The target was a DUF1330 domain-containing protein from the bacterial order Rhodobacterales. The site was a largely hydrophobic surface formed by helices and neighbouring strands, with several charged side chains alongside. The binder was a nanobody.

Target sequence: MAVTVLALTTLHPGGDAALQTYLDVVGPLMESAGARLVSRHAVARVLAGDGPARYVSLVSYPSEAAVREVFESPAYLALSSVKAAAFSHYEVSLLDRMV

Starting nanobody: EVQLVESGGGLVQPGGSLRLSCTTSTSGLFIDVMGWYRQAPGKQRELVASISRDRSTNYADSMKGRFTISRDNARNTVFLEMNNLTTEDTAVYYCNARILFGDRIIFDYWGQGTQVTVSS

The predicted pose of the binder on its target:
């Protein structure tokens, strides 16, 4: 059963090299797991509350197991410092579909 | 690392047609824009056509009506259909892929090029 992952990100100023490293690692992992970009949005204006981040991305995976293949992999788990250098805000969540 | 492999170039007579293709080694997940550029000897590289993920297209004015760009996201492939070719179309054609964040180009990848020669 396909599942959706929400990514909330803001790029770190001057973090382009770290972002390249992040994408070079994560891109093949997501491709191998069957991930597909559903949509990507920039936050145009916060209408209420504090706002989530600068960018909102939805990514589909064929199963929850496919999500774990990416986010529990040794290669992904090794990216902590790279993520901190690339992103000033980084949150990734597995979503459940509500009726 | 993104790698781009072009094919479909070659020798063709004036008035003829060619179809170029370019395949990326990476899924379309991060690639926002793909395109074709060309460079004739002694000239600057110029845009021929580009296509975004949502299949919006952009053509150089001189290519409108003769060339068609299309994209197969499932196979990570971009195509350029070139019709009614003239000797002025002789050039090396380069595939391009870009990763954008907002309006900023984060990464810009180029193929090695494929030769198109239009002569009698």
């Amino acid at each position: 059963m396909a599942v959706t992952v929400l990514a909330l990100t803001t790029l770190h100023p001057g973090g382009d090299a770290a972002l390249q490293t992040y994408l070079d690692v994560v891109g093949p992992l997501m491709e191998s797991a069957g991930a597909r970009l559903v949509s990507r949005h920039a936050v145009a204006r916060v209408l209420a509350g504090d706002g989530p981040a600068r960018y909102v991305s939805l990514v589909s995976y064929p199963s929850e197991a496919a999500v774990r293949e990416v986010f529990e992999s040794p290669a992904y788990l090794a990216l902590s410092s790279v993520k901190a250098a690339a992103f000033s805000h980084y949150e990734v969540s597995l979503l459940d579909r509500m009726v | 690392e993104v790698q781009l492999v072009e094919s479909g170039g070659g020798l063709v007579q004036p008035g003829g047609s060619l179809r170029l293709s370019c395949t990326t080694s990476t899924s379309g997940l991060f690639i926002d824009v793909m395109g074709w550029y060309r460079q004739a000897p002694g000239k600057q590289r110029e845009l021929v056509a580009s296509i975004s993920r949502d299949r919006s297209t952009n053509y150089a004015d001189s290519m409108k009506g003769r060339f068609t760009i299309s994209r197969d996201n499932a196979r990570n492939t971009v195509f350029l259909e070139m019709n009614n070719l003239t000797t002025e179309d002789t050039a090396v054609y380069y595939c391009n892929a870009r990763i954008l964040f907002g309006d900023r180009i984060i990464f810009d990848y180029w193929g090695q090029g494929t030769q198109v020669t239009v002569s009698s």

All structures and binding outcomes here were predicted by computer, and none was measured. Residues are numbered sequentially along each chain, without an antibody numbering scheme. Every substitution was made in the nanobody, on the best design so far, called the incumbent.

At the start, the binder's CDR1 loop laid Phe30 against target Leu23, Val26, Gly27 and Met30. From CDR3, Phe107 rested on target Leu19, Gln20 and Leu23, and Tyr109 hydrogen-bonded to Gln20.

## Variant 1: positions 30 and 107

The predicted affinity conferred by phenylalanine 30 to leucine and phenylalanine 107 to serine trailed that of the starting design. The model could no longer place the nanobody reliably. Both rings had covered the surface around target Leu23, so lost hydrophobic packing was a likely cause.

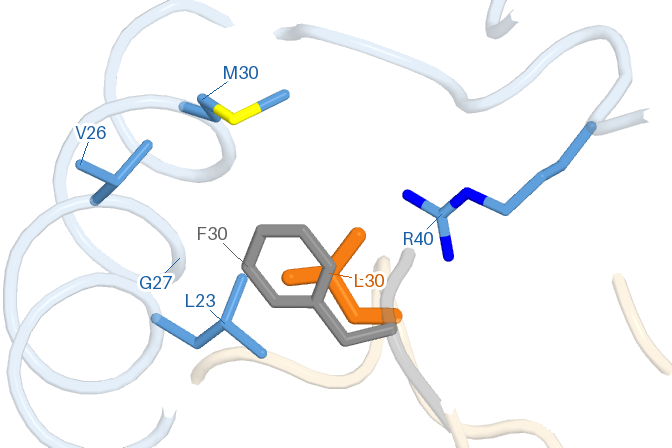
Phenylalanine 30 to leucine, with the old side chain in gray, the new one in orange, and target residues including Leu23, Val26 and Met30 in blue. In every panel, a dashed line is a polar contact in that particular model; the text counts only contacts that most of the models share.

## Variant 2: positions 27, 30 and 102

With serine 27 to proline, phenylalanine 30 to leucine and glycine 102 to asparagine, computed affinity declined. No dependable binding mode emerged. Leucine again removed the ring at position 30, while proline may have constrained the loop where serine had touched target Glu31.

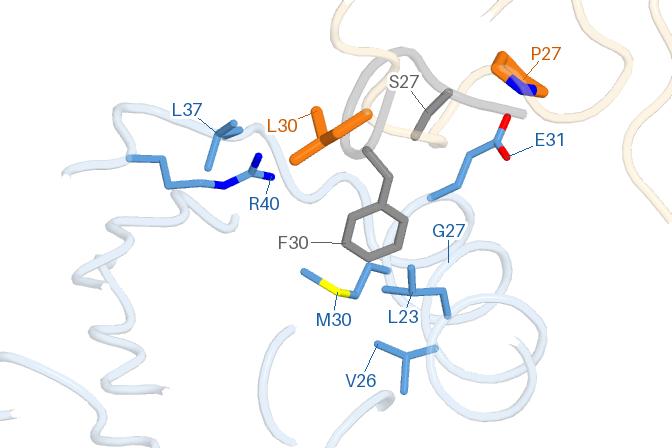
Phenylalanine 30 to leucine and serine 27 to proline, overlaid on the earlier pose near target Leu23, Met30 and Glu31.

## Variant 3: positions 53, 104 and 105

Calculations indicated that arginine 53 to tryptophan, arginine 104 to alanine and isoleucine 105 to valine disfavored complex formation. Alanine could not keep the salt bridge from binder Arg104 to target Asp16. That may have mattered, but the structure was too uncertain to tell. The starting design remained the incumbent.

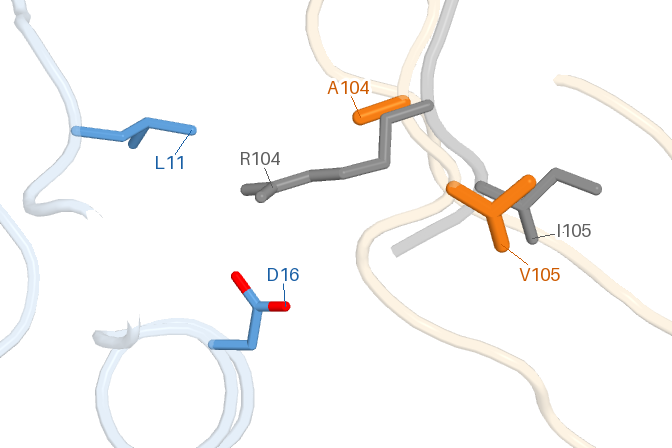
Arginine 104 to alanine and isoleucine 105 to valine, with target Leu11 and Asp16.

## Variant 4: positions 27, 102 and 105

The predicted affinity conferred by serine 27 to glycine, glycine 102 to serine and isoleucine 105 to alanine far exceeded that of the starting design, making this the new incumbent.

Binder Gly27 and Gly28 now made backbone hydrogen bonds to target Glu31, perhaps because flexible glycine let the loop settle around the carboxylate. Binder Ser102 leaned on target Tyr55, which glycine had only grazed, and binder Glu1 gained a backbone hydrogen bond with target Asp24. Ala105 made only faint contact. The gain came even though binder Asp32 lost its salt bridge to target Arg40 and binder Phe101 left Tyr55.

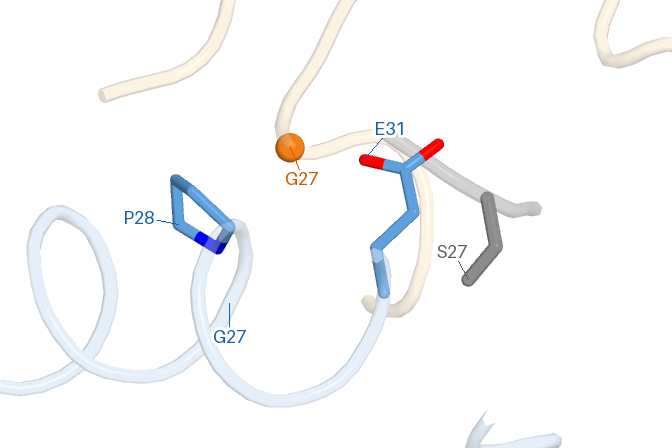
Serine 27 to glycine near target Gly27, Pro28 and Glu31, with the old binder overlaid on the new pose.

## Variant 5: positions 26, 99 and 101

For the variant with threonine 26 to alanine, isoleucine 99 to phenylalanine and phenylalanine 101 to tryptophan, modelled affinity declined sharply. Binder Ile99 and Phe101 had both touched target Leu23, so enlarging them together may have crowded that spot. There was no trustworthy structure to confirm this.

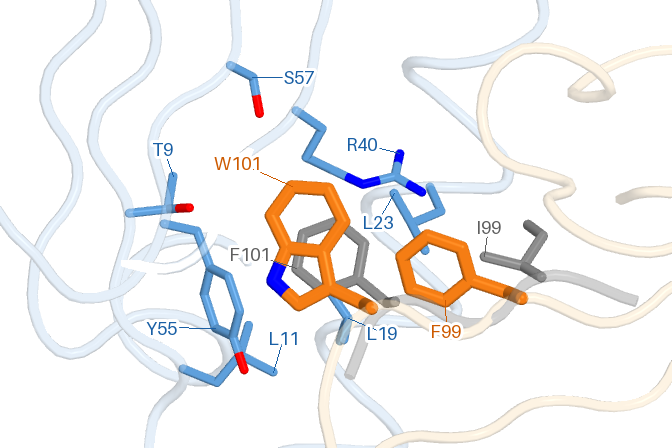
Phenylalanine 101 to tryptophan and isoleucine 99 to phenylalanine, near target Leu11, Leu19, Leu23 and Arg40.

## Variant 6: positions 30 and 101

Calculations indicated that phenylalanine 30 to tryptophan and phenylalanine 101 to tryptophan favored complex formation, and both were carried forward.

Binder Trp30 kept target Leu23 and Met30, and exchanged Gly27 for Val26 and Arg40. Binder Trp101 preserved the packing against target Leu11, Leu19, Leu23 and Arg40, plus a backbone hydrogen bond to Arg40. The broader rings plausibly covered this leucine-rich surface more fully. Since Trp101 was acceptable here, variant 5 probably suffered from its other substitutions or from the combination.

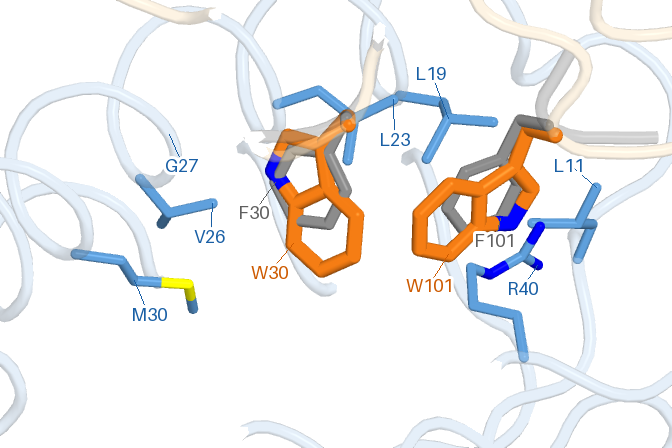
Phenylalanines 30 and 101 to tryptophan, with target Leu11, Leu19, Leu23, Met30 and Arg40.

## Variant 7: positions 99 and 107

The expected affinity with isoleucine 99 to tryptophan and phenylalanine 107 to asparagine fell far behind the incumbent's. The model found no convincing complex. A small polar amide was probably a poor replacement for a ring spanning target Asp16, Leu19, Gln20 and Leu23. As in variant 5, an aromatic at binder position 99 may also have been too bulky.

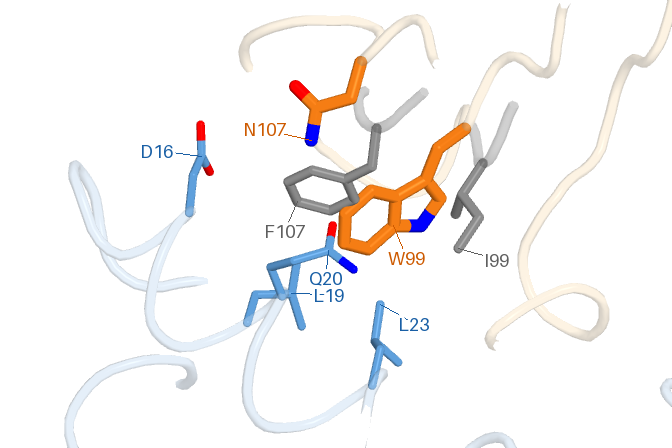
Phenylalanine 107 to asparagine and isoleucine 99 to tryptophan, with target Asp16, Leu19, Gln20 and Leu23.

## Variant 8: positions 102, 103 and 107

With serine 102 to threonine, aspartate 103 to asparagine and phenylalanine 107 to tyrosine, predicted affinity dropped steeply. These conservative substitutions shifted the whole nanobody. Its residue 102 moved from target Tyr55 to Glu31, and Tyr107 left the helical patch and merely brushed target Leu37. One possibility is that tyrosine's hydroxyl could not be accommodated where phenylalanine had sat.

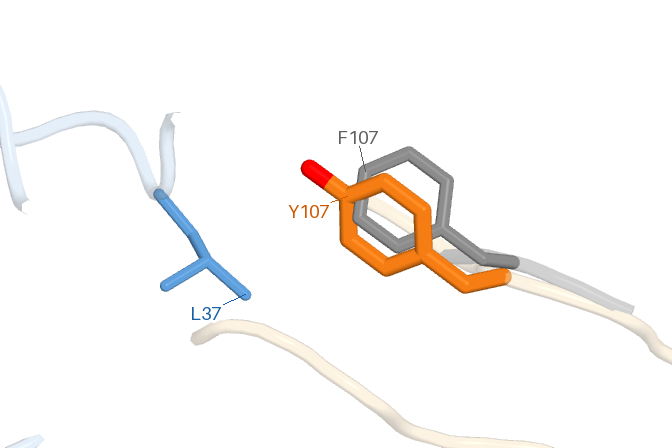
Phenylalanine 107 to tyrosine and target Leu37, with the old binder overlaid on the new pose.

## Variant 9: positions 30 and 107

In the calculations, tryptophan 30 to isoleucine and phenylalanine 107 to isoleucine strongly disfavored binding. The nanobody's placement became uncertain. Both replacements were still hydrophobic, suggesting that the surface around target Leu23 needed the size or flatness of a ring from at least one of these positions.

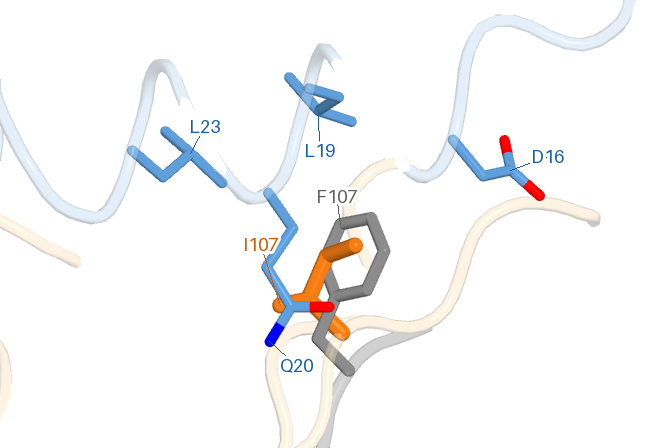
Phenylalanine 107 to isoleucine, with target Asp16, Leu19, Gln20 and Leu23.

## Variant 10: positions 107 and 109

The computed affinity conferred by phenylalanine 107 to leucine and tyrosine 109 to phenylalanine trailed the incumbent's by a wide margin. No reliable arrangement was found. Binder Tyr109 had hydrogen-bonded to target Gln20 and Asp24, so removing its hydroxyl may have compounded the loss of the ring at 107.

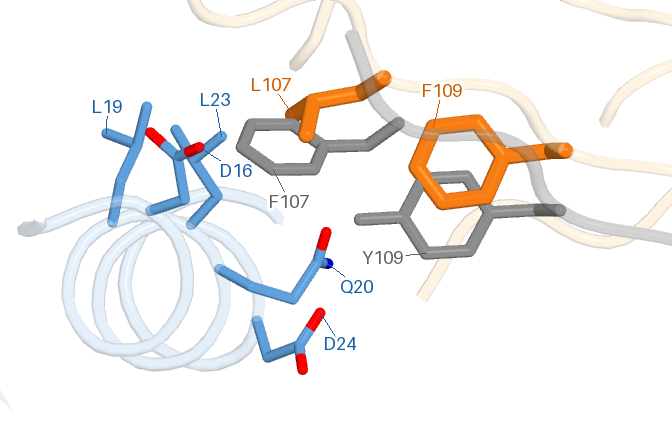
Phenylalanine 107 to leucine and tyrosine 109 to phenylalanine, near target Leu19, Gln20, Leu23 and Asp24.

## Variant 11: positions 27, 28 and 32

For glycine 27 to serine, glycine 28 to alanine and aspartate 32 to asparagine, modelled affinity declined. The contacts did not readily explain this. Binder Ser27 and Ala28 still hydrogen-bonded to target Glu31, and the serine added contacts with target Gly27 and Pro28, although binder Ile99 slipped off target Leu23. Variant 6 remained the incumbent.

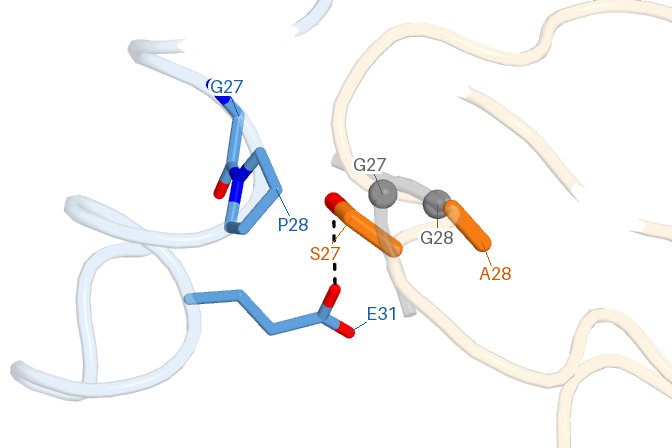
Glycine 27 to serine and glycine 28 to alanine, with target Gly27, Pro28 and Glu31.

## Variant 12: positions 28, 29 and 103

Calculations indicated that glycine 28 to phenylalanine, leucine 29 to isoleucine and aspartate 103 to glutamate favored complex formation. This variant became the incumbent.

Binder Phe28 kept the backbone hydrogen bond to target Glu31 and also lay against that residue. Where binder Leu29 had touched target Met30, Ala35 and Leu37, Ile29 nestled among Gly27, Met30, Glu31, Ala35 and Arg36, adding its own backbone bond to Glu31. Binder Trp30 left target Arg40 but gained a hydrogen bond to the Leu23 backbone. Position 103 made no lasting contact before or after, so a closer CDR1 fit seemed the likeliest explanation.

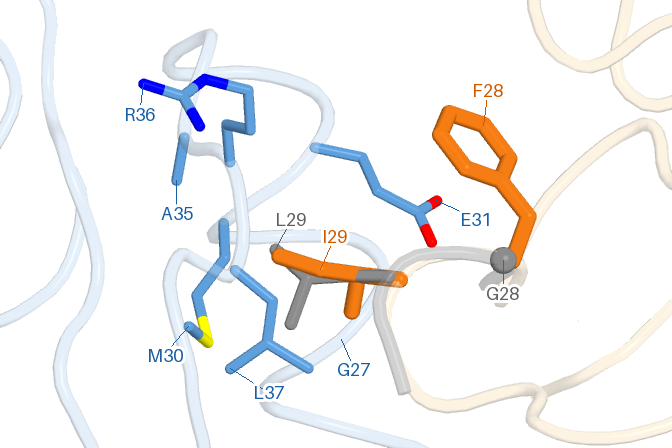
Leucine 29 to isoleucine and glycine 28 to phenylalanine, near target Met30, Glu31, Ala35 and Arg36.

## Variant 13: positions 27, 30 and 109

The predicted affinity with glycine 27 to lysine, tryptophan 30 to valine and tyrosine 109 to asparagine was far below the incumbent's. The complex was poorly defined. Valine lacked tryptophan's broad face and ring NH, while asparagine may have been too short to reach target Gln20 and Asp24. Lysine could also have disturbed the loop beside target Glu31.

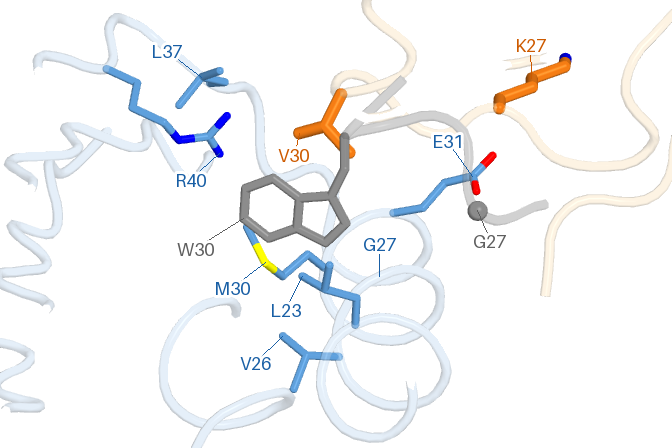
Tryptophan 30 to valine and glycine 27 to lysine, near target Leu23, Val26, Met30 and Glu31.

## Variant 14: positions 26, 28 and 109

With threonine 26 to tyrosine, phenylalanine 28 to leucine and tyrosine 109 to phenylalanine, computed affinity fell sharply. The model settled on no clear geometry. As in variant 10, the binder lost the Tyr109 hydroxyl, this time with Phe107 intact. That strengthened the case for its hydrogen bonds, though the substitutions near target Glu31 could also have been responsible.

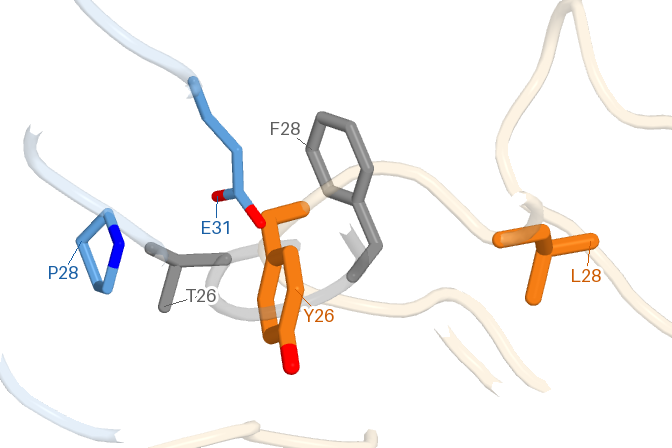
Threonine 26 to tyrosine and phenylalanine 28 to leucine, overlaid on the earlier pose beside target Pro28 and Glu31.

## Variant 15: positions 29 and 107

According to the calculations, isoleucine 29 to valine and phenylalanine 107 to leucine strongly disfavored the complex. Binder Val29 retained only target Met30 and Arg36, losing the backbone bond to Glu31, and binder Leu107 no longer reached target Asp16. Binder Trp30 also lost its hydrogen bond to target Leu23. Modest trimming seemed to loosen neighbouring interactions, and new contacts elsewhere did not compensate.

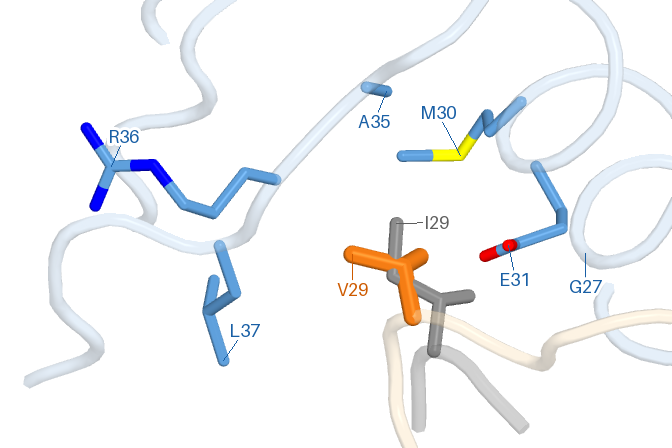
Isoleucine 29 to valine, near target Met30, Glu31, Ala35 and Arg36.

## Variant 16: positions 30, 53 and 109

The expected affinity conferred by tryptophan 30 to aspartate, arginine 53 to tyrosine and tyrosine 109 to histidine lagged far behind the incumbent's. No credible binding mode remained. A carboxylate would probably be costly to bury against target Leu23, Val26 and Met30, and histidine may not have reproduced tyrosine's hydrogen bonds.

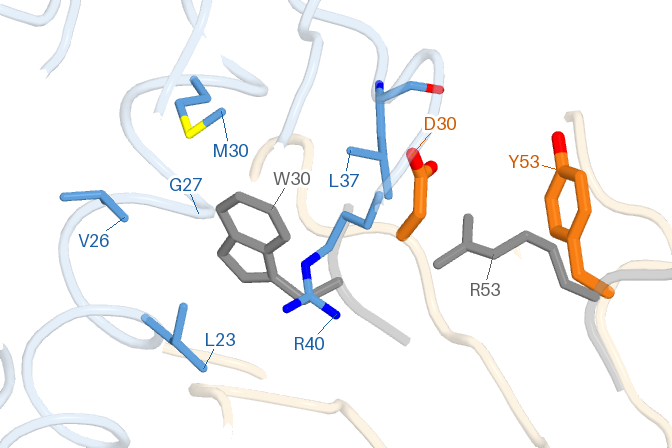
Tryptophan 30 to aspartate and arginine 53 to tyrosine, overlaid on the earlier pose near target Leu23, Met30 and Leu37.

## Variant 17: positions 27, 29 and 53

For glycine 27 to isoleucine, isoleucine 29 to glycine and arginine 53 to lysine, predicted affinity declined steeply. Binder positions 27 and 29 both lost their backbone bonds to target Glu31, and Gly29 only skimmed target Leu37. Binder Phe28 took over some of isoleucine's former partners, while binder Glu1 detached from target Asp24. Removing the side chain at 29 may have forced the loop to rearrange.

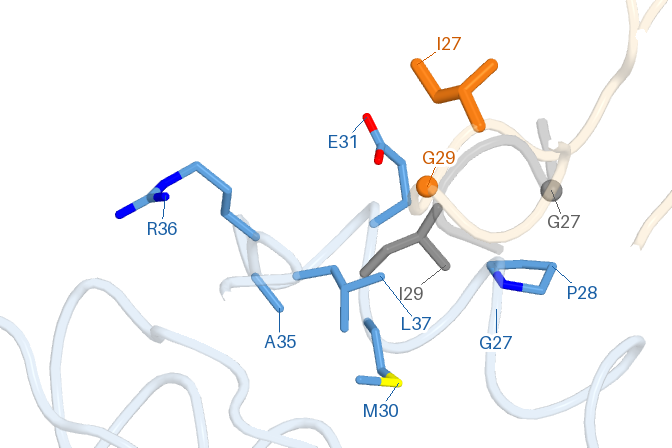
Isoleucine 29 to glycine and glycine 27 to isoleucine, near target Met30, Glu31, Ala35 and Leu37.

## What the target wants

The best design was variant 12, which also carried the substitutions of variants 4 and 6. It was predicted to bind far better than the starting nanobody, with a confidently modelled interface.

Final nanobody: EVQLVESGGGLVQPGGSLRLSCTTSTGFIWIDVMGWYRQAPGKQRELVASISRDRSTNYADSMKGRFTISRDNARNTVFLEMNNLTTEDTAVYYCNARILWSERAIFDYWGQGTQVTVSS

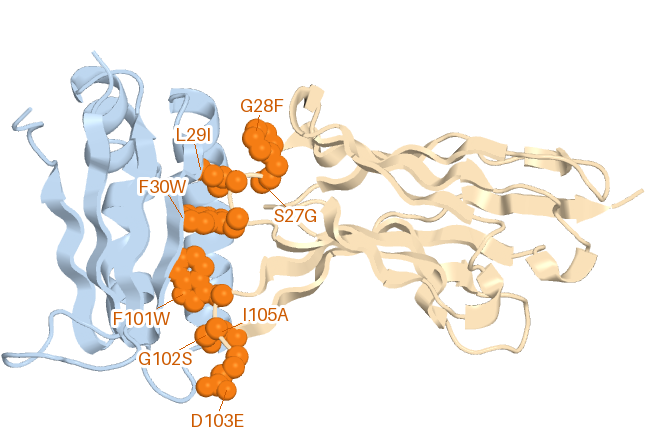
The final complex, with the target in pale blue, the binder in pale orange and side chains that differ from the start as orange spheres.

The predictions favored broad aromatic rings around target Leu23, supplied by binder Trp30, Trp101 and Phe107. Around target Glu31, they favored a CDR1 backbone free to hydrogen-bond, with glycine at 27, phenylalanine at 28 and a well-packed isoleucine at 29. Binder Tyr109 provided hydrogen bonds to target Gln20 and Asp24, and a small serine at 102 sat against target Tyr55.

The predictions argued against nonaromatic residues at binder position 30, smaller side chains at 29, aromatics at 99, and even conservative replacements for Phe107 or Tyr109. Because substitutions always came in groups, these preferences were inferred from combinations. Together they favored a binder that covers the target's leucines with rings while hydrogen-bonding to the polar residues beside them.